# Mutations at the interface between a minibinder and a Burkholderiales transcriptional regulator

The target was a transcriptional regulator from Burkholderiales, or possibly one domain of it.

Target sequence: MDPNPIDQAAAIVGSKASLAHLLGVTRAAVGQWSDSGRRVPAEHCPRIEAATKGAVRCEDLRPDVPWQVLRCGPRATGDAVHVLEGGVNAVQAA

Starting binder sequence: SNNEVTEEDEKIIREIIRLIIKLLKNPDDVKKNYNKIKIIYNKASKLSLKALRILYEMVSEMMEDYGGKEADILDGIQFIIKKAIKQAQ

Predicted starting complex, target first:
């Protein structure tokens, strides 16, 4: 059974409770993400990536979200994206 | 830059809503979802700020009607609209 990225993130930061505290959400919410009942909201992904020092990336957490386009802007178009940007680099311009 | 909803804005919003509906019908296809959400972001980036805020509210209202994987999809769409709003400011 492959580890859920949320379980990996929780182990790195210490616990599911610690992860919930970091994100300002309930432990129950993290539990739902861990059980694959719901996916982690996209807004939390960059902070998780930063807290895990890139070990758990935005792309691991929400593969449906086009993180590359968000980093490069809408003109990145035809998709020839810069695949270099792990989640830590997602905040590079900030 | 953020002031009136034009006919072009309305057309783009309709196109985005149509794409959202397609996403909700096929929630499990991560690659197709990625591609459609990318298209939605590119279209949203052309909207005026006022149109973006209307679109954000429309998506927020849709989220009240869905759970599970559909709510996850709408969460991703809401996130990219929020990013487009930030860029329009």
């Amino acid at each position: 059974m492959d580890p859920n990225p949320i379980d990996q993130a929780a182990a790195i930061v210490g616990s599911k409770a610690s992860l919930a505290h970091l994100l300002g959400v309930t432990r129950a919410a993290v539990g739902q993400w861990s059980d694959s009942g719901r996916r982690v909201p996209a807004e939390h992904c960059p902070r998780i990536e930063a807290a895990t020092k890139g070990a758990v990336r935005c792309e691991d957490l929400r593969p449906d979200v086009p993180w590359q386009v968000l980093r490069c802007g809408p003109r990145a178009t035809g998709d020839a994206v810069h695949v270099l940007e792990g989640g830590v680099n997602a905040v590079q311009a900030a | 830059s953020n002031n009136e909803v034009t006919e072009e804005d309305e057309k783009i919003i309709r196109e985005i809503i149509r794409l959202i509906i397609k996403l909700l019908k096929n929630p499990d296809d991560v690659k197709k979802n990625y591609n459609k959400i990318k298209i939605i972001y590119n279209k949203a980036s052309k909207l005026s700020l006022k149109a973006l805020r209307i679109l954000y509210e429309m998506v927020s209202e849709m989220m009240e009607d869905y759970g599970g994987k559909e709510a996850d999809i709408l969460d991703g769409i809401q996130f990219i609209i929020k990013k487009a709003i930030k860029q329009a400011q």

All structures and changes in binding described here were predicted by computation, and none was measured.

## Helix 2 and the aspartates of helix 4

In step 1, our calculations indicated that K to Y at position 38 with D to M at position 75 strongly disfavored complex formation. Binder Y38, in helix 2, lay against target P66 and V69 as lysine had. Binder M75, in helix 4, still touched target P41 but lost aspartate's salt bridge to R62 and hydrogen bond to the A42 backbone, probably the larger cost. The starting design remained the template, the best design so far.

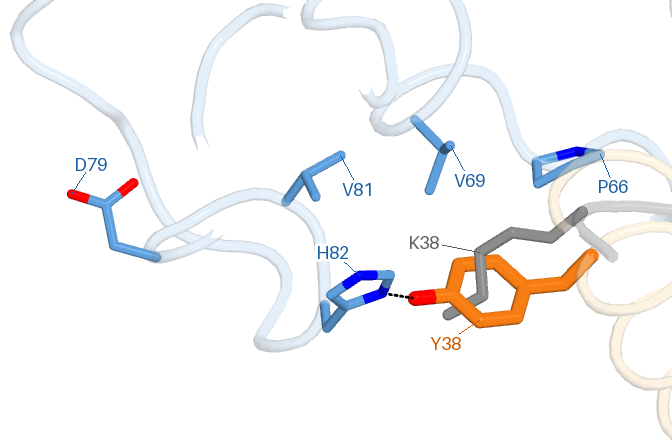
K to Y at position 38 near target P66 and V69, with the old side chain gray, the new one orange and target residues blue. Throughout, dashed lines are the polar contacts of just the one model drawn; only those that persist from model to model count as bonds in the text.

When step 2 introduced Y to V at position 34, Y to L at position 41 and D to Y at position 72, predicted affinity fell sharply. The smaller helix 2 side chains covered less of the target: position 34 lost V65, and position 41 lost L70 and P74. Binder Y72 hydrogen-bonded to target R39, R62 and D64 but gave up the R38 salt bridge. Either kind of loss could have contributed, and the template was kept.

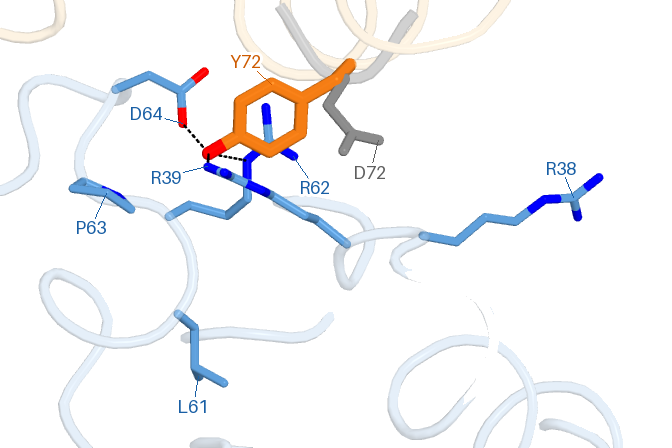
D to Y at position 72 among target R38, R39, R62 and D64.

In step 3, the computed outcome of K to R at position 38 with D to A at position 72 was a greatly destabilized complex, and neither mutation was retained. The new arginine kept lysine's contacts with target P66 and V69. The alanine lost the salt bridge to target R38 and the hydrogen bond to the R39 backbone, suggesting that this arginine-rich patch needed the carboxylate.

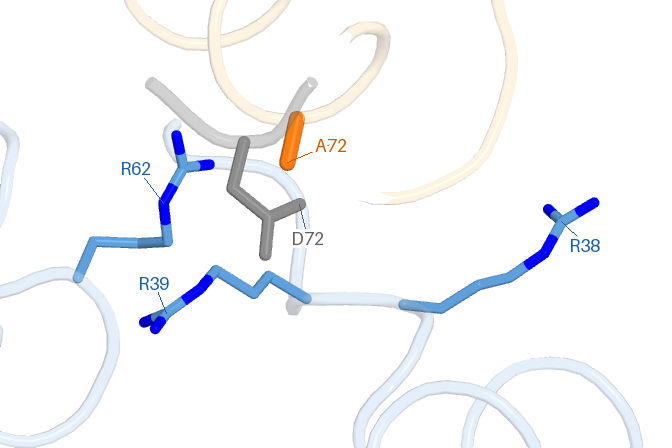
D to A at position 72 beside target R38, R39 and R62.

## The central face of helix 4

The step 4 variant, with A to L at position 71 and F to W at position 79, was predicted to be a weaker binder than the template and was dropped. Leucine rested on target R38, which alanine had only grazed. Tryptophan kept phenylalanine's contacts with target A42, E43, W67 and L70 and added V65. These gains did not explain the decline, although the larger ring may have fitted poorly.

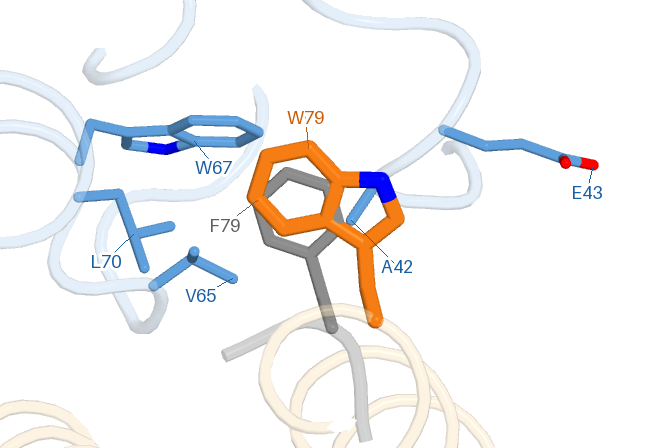
F to W at position 79 among target A42, E43, V65, W67 and L70.

Once the binder took on V to H at position 30 and G to Q at position 76 in step 5, its engagement was expected to be severely impaired. In the template, binder V30 lay on target P63 and D64, while binder G76 skimmed target R62 and V65. The variant could not be placed reliably, so crowding by the larger side chains was only a conjecture. The template stood.

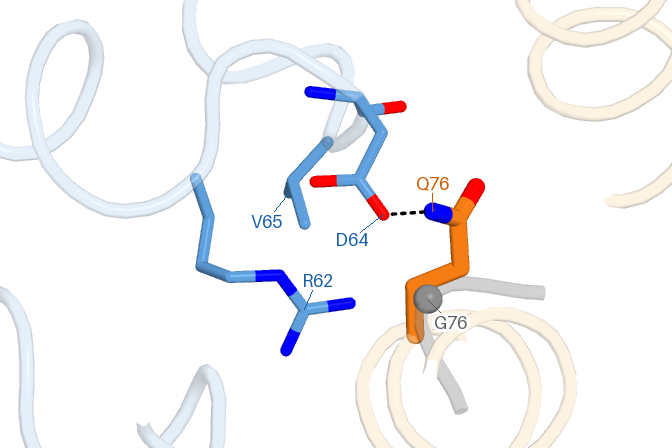
G to Q at position 76 near target R62, D64 and V65.

In step 6, A to L at position 71 with G to A at position 76 seemed to help predicted binding, and this variant became the template. Leucine again rested on target R38, whose long side chain offers nonpolar surface. Binder A76 touched target R62, D64 and V65 only lightly, but alanine favors helices more than glycine does and may have steadied helix 4. Neither mutation was tested alone.

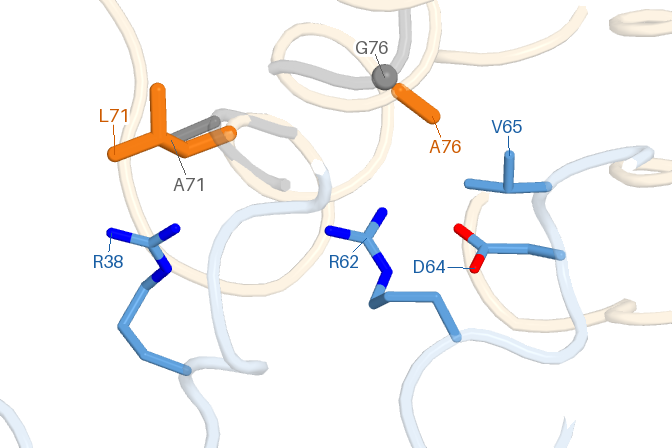
G to A at position 76 and A to L at position 71 with target R38, R62, D64 and V65.

## Helix 2 packing and the charged contacts

For step 7, the calculations indicated that V to A at position 30, I to A at position 37 and K to R at position 82 heavily disfavored the complex. Binder position 30 let go of target P63 and D64, and positions 34 and 37 also lost D64. Binder R82 preserved the salt bridge to target E43, so thinner packing along helix 2 seemed the likelier cause. No mutation was carried forward.

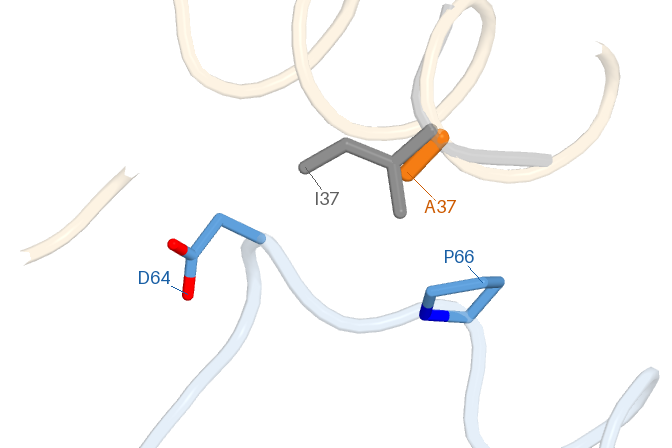
I to A at position 37 near target D64 and P66, with the old binder laid onto the new pose.

With Y to F at position 34 and K to P at position 38 in step 8, modelled affinity fell, and the template was kept. Both positions held their partners around target P66, but the binder shifted. Its V30 lost target P63, and its D72 formed a salt bridge with target R39 in place of R38. Proline lacks a backbone amide hydrogen and may have distorted helix 2.

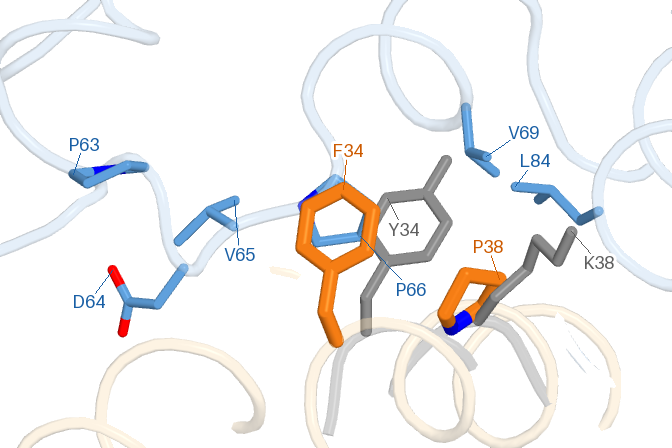
Y to F at position 34 and K to P at position 38 near target D64, V65, P66 and V69, with the old binder laid onto the new pose.

The predicted outcome of step 9, D to E at position 72, K to T at position 82 and Q to R at position 87, was a less stable complex. The longer acid paired with target R39 instead of R38 and approached the like-charged D64. Threonine lost the salt bridge to target E43. Closer contact between binder position 87 and target P74 apparently did not compensate, and the variant was dropped.

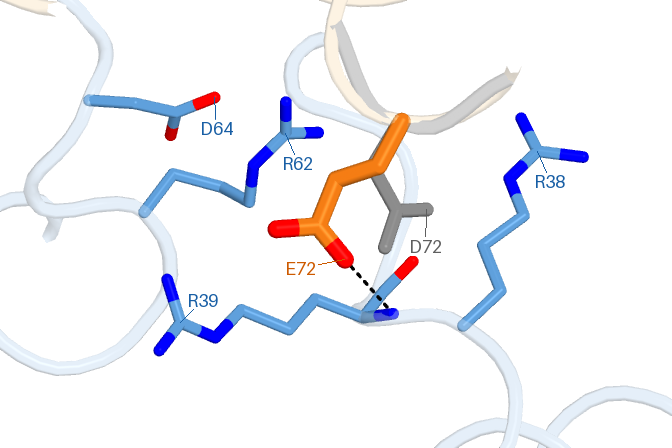
D to E at position 72 among target R38, R39, R62 and D64, with the old binder laid onto the new pose.

The step 10 variant, with Y to K at position 34 and S to A at position 45, was computed to bind about as well as the template, which stayed. Lysine covered target D64, V65 and P66 as tyrosine had, plausibly through its methylene chain. Alanine lost serine's contact with target P74 at no evident net cost.

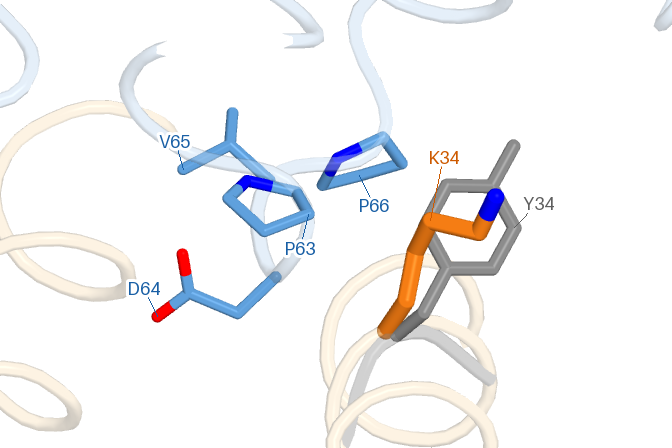
Y to K at position 34 along target P63 to P66, with the old binder laid onto the new pose.

When the binder took on V to D at position 30, K to A at position 38 and N to R at position 42 in step 11, its predicted engagement was enhanced. Aspartate kept the contacts with target P63 and D64 and, despite the nearby negative charge of D64, added a salt bridge to R39. Alanine retained target P66 but lost V69, while the new arginine lay across V69 and P74, which asparagine had scarcely reached. Either gain could have helped, and all three mutations entered the template.

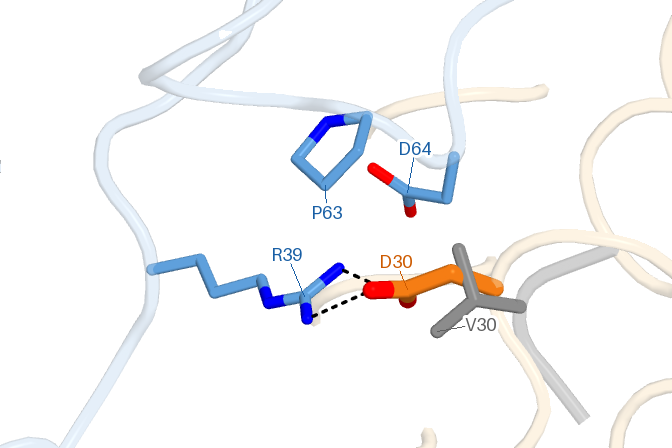
V to D at position 30 beside target R39, P63 and D64.

## The nonpolar surface around target V65, P66 and L70

In step 12, L to V at position 71 with F to R at position 79 seemed to hurt predicted binding badly, and neither was kept. Binder L71 had rested on target R38, and binder F79 among target A42, E43, V65, W67 and L70. No dependable arrangement emerged for the variant, so the cause was uncertain, although a charge would probably be costly in phenylalanine's largely nonpolar site.

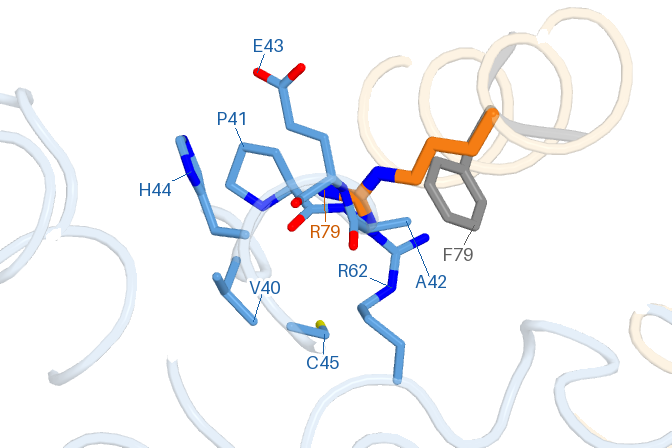
F to R at position 79 near target P41, A42 and E43, with the variant laid onto the earlier design's pose.

Our calculations for step 13 indicated that L to A at position 23, F to Y at position 79 and I to V at position 81 were together roughly neutral toward complex formation. Binder positions 23, in helix 1, and 81 made no lasting target contact before or after. Tyrosine kept all of phenylalanine's partners except target V65, suggesting that a similar ring sufficed. The template was unchanged.

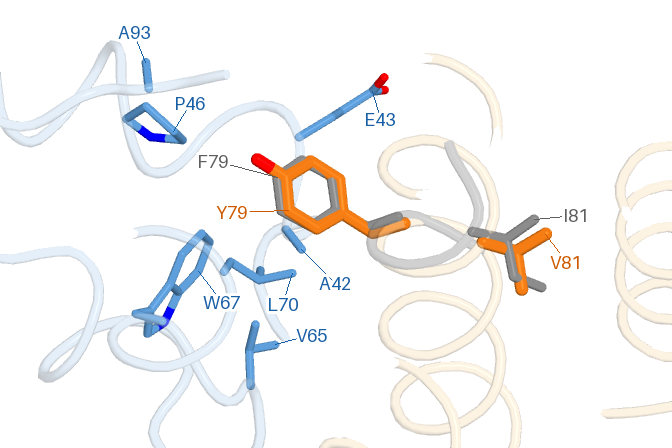
F to Y at position 79 and I to V at position 81 with target A42, E43, V65, W67 and L70.

When step 14 put in A to M at position 76 and I to V at position 80, computed affinity fell steeply, and the variant was discarded. Methionine pressed on target D64 and V65, which alanine had only brushed, and valine still met L70. Elsewhere, binder D30 lost target P63 and binder Y41 gained target G73. Methionine may have been too large for the gap between the proteins.

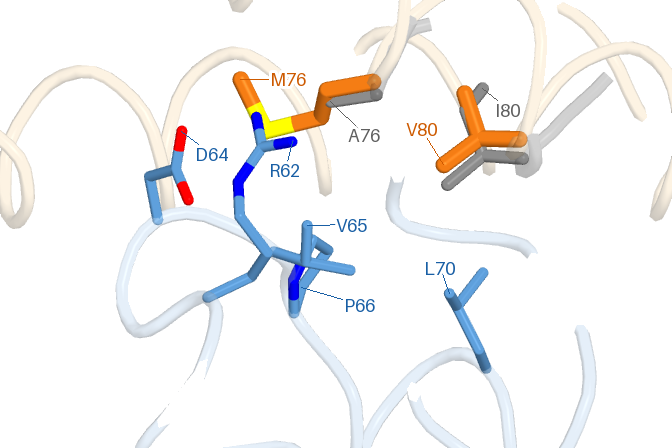
A to M at position 76 and I to V at position 80 near target D64, V65 and L70.

In step 15, the modelled outcome of Y to K at position 34, I to F at position 37 and F to Y at position 79 was essentially unchanged stability. Lysine kept its predecessor's partners, binder F37 added target D64 to P66, and binder Y79 lost target V65. Binder Y41 also reached target G73. This exchange of contacts brought no net benefit, so the template stayed.

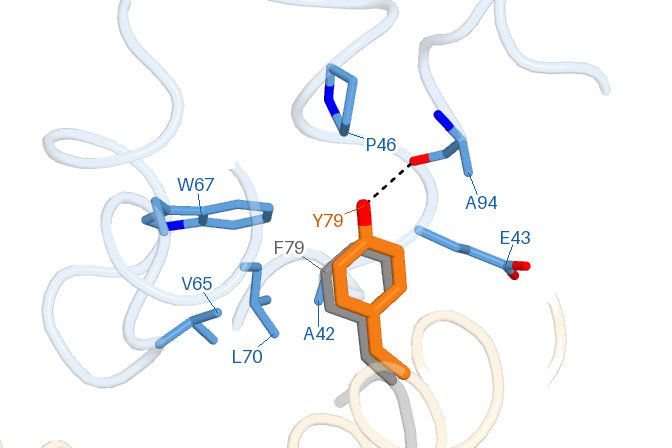
F to Y at position 79 among target A42, E43, V65, W67 and L70.

The step 16 variant, with F to Y at position 79 and K to I at position 83, was a roughly equivalent binder by prediction and was not adopted. The new tyrosine again lacked target V65, and binder Y41 gained target G73. Isoleucine met target L70 as lysine had, suggesting that this contact relied on hydrocarbon rather than charge.

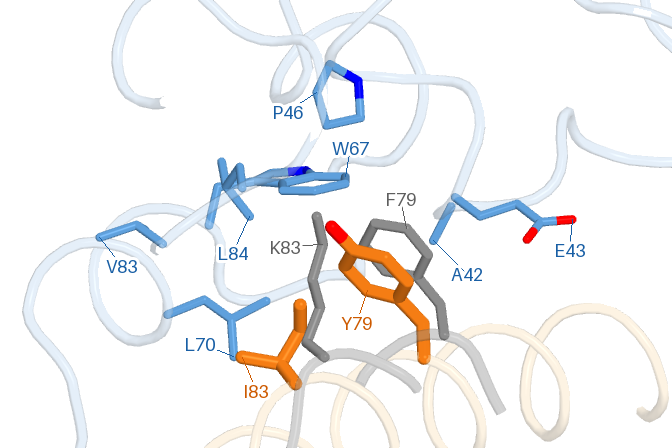
F to Y at position 79 and K to I at position 83 near target A42, E43, W67 and L70.

With S to V at position 45 and A to D at position 76 in step 17, engagement was expected to be greatly impaired. Valine kept the contact with target P74. Binder D76 formed salt bridges to target R39 and R62 but sat near the acidic D64. The binder moved, its D30 losing target R39 and P63 and its Y41 losing P74. The new ion pairs apparently came at the expense of existing contacts, and the template was retained.

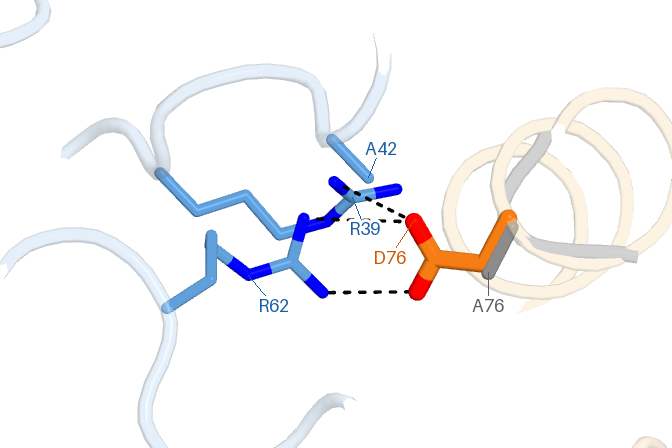
A to D at position 76 near target R39, A42 and R62, with the old binder laid onto the new pose.

In step 18, Y to K at position 34 with I to V at position 81 seemed to do little or nothing to predicted binding, and neither was kept. Lysine again spanned target D64, V65 and P66, while position 81 formed no persistent target contact. An aromatic ring thus appeared unnecessary at position 34.

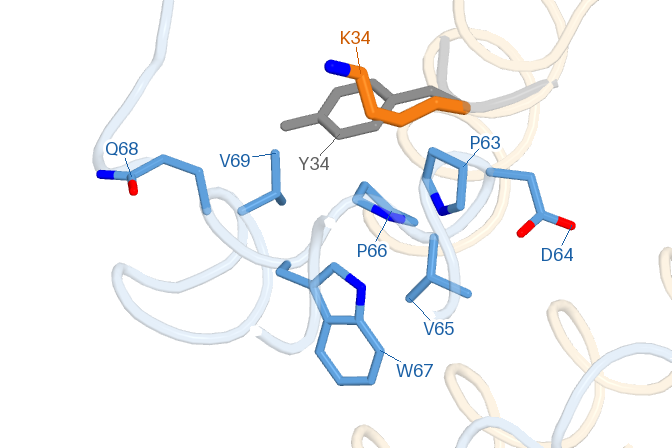
Y to K at position 34 along target P63 to V69.

## The whole interface

The best design was the template from step 11, predicted to bind far better than the start. It carried A to L at position 71 and G to A at position 76 from step 6, plus V to D at position 30, K to A at position 38 and N to R at position 42.

Final binder sequence: SNNEVTEEDEKIIREIIRLIIKLLKNPDDDKKNYNKIAIIYRKASKLSLKALRILYEMVSEMMEDYGGKELDILDAIQFIIKKAIKQAQ

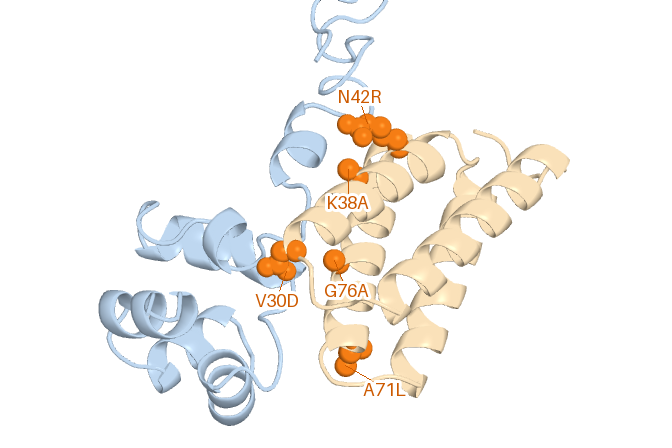
The final complex, with the target pale blue, the binder pale orange and side chains that differ from the start as orange spheres.

Because mutations were always combined, preferences at single positions were inferred. On binder helix 4, the predictions favored aspartates at 72 and 75, paired with target R38 and R62 and hydrogen-bonded to the target backbone. They favored phenylalanine or tyrosine at 79, against target W67 and L70, and a small alanine at 76 together with leucine at 71. A positive side chain at 82 met target E43, and hydrocarbon at 80 and 83 covered target L70.

On binder helix 2, the predictions favored broad coverage of the target from P63 to P74. This came from tyrosine or lysine at 34, a bulky nonpolar residue at 37 and tyrosine at 41, along with the combination of aspartate at 30, alanine at 38 and arginine at 42.

The predictions disfavored variants that replaced either helix 4 aspartate, put a large or charged residue at 76, put arginine or tryptophan at 79, shrank several packing residues of helix 2 or introduced proline there. Added contacts alone were no assurance of better predicted binding.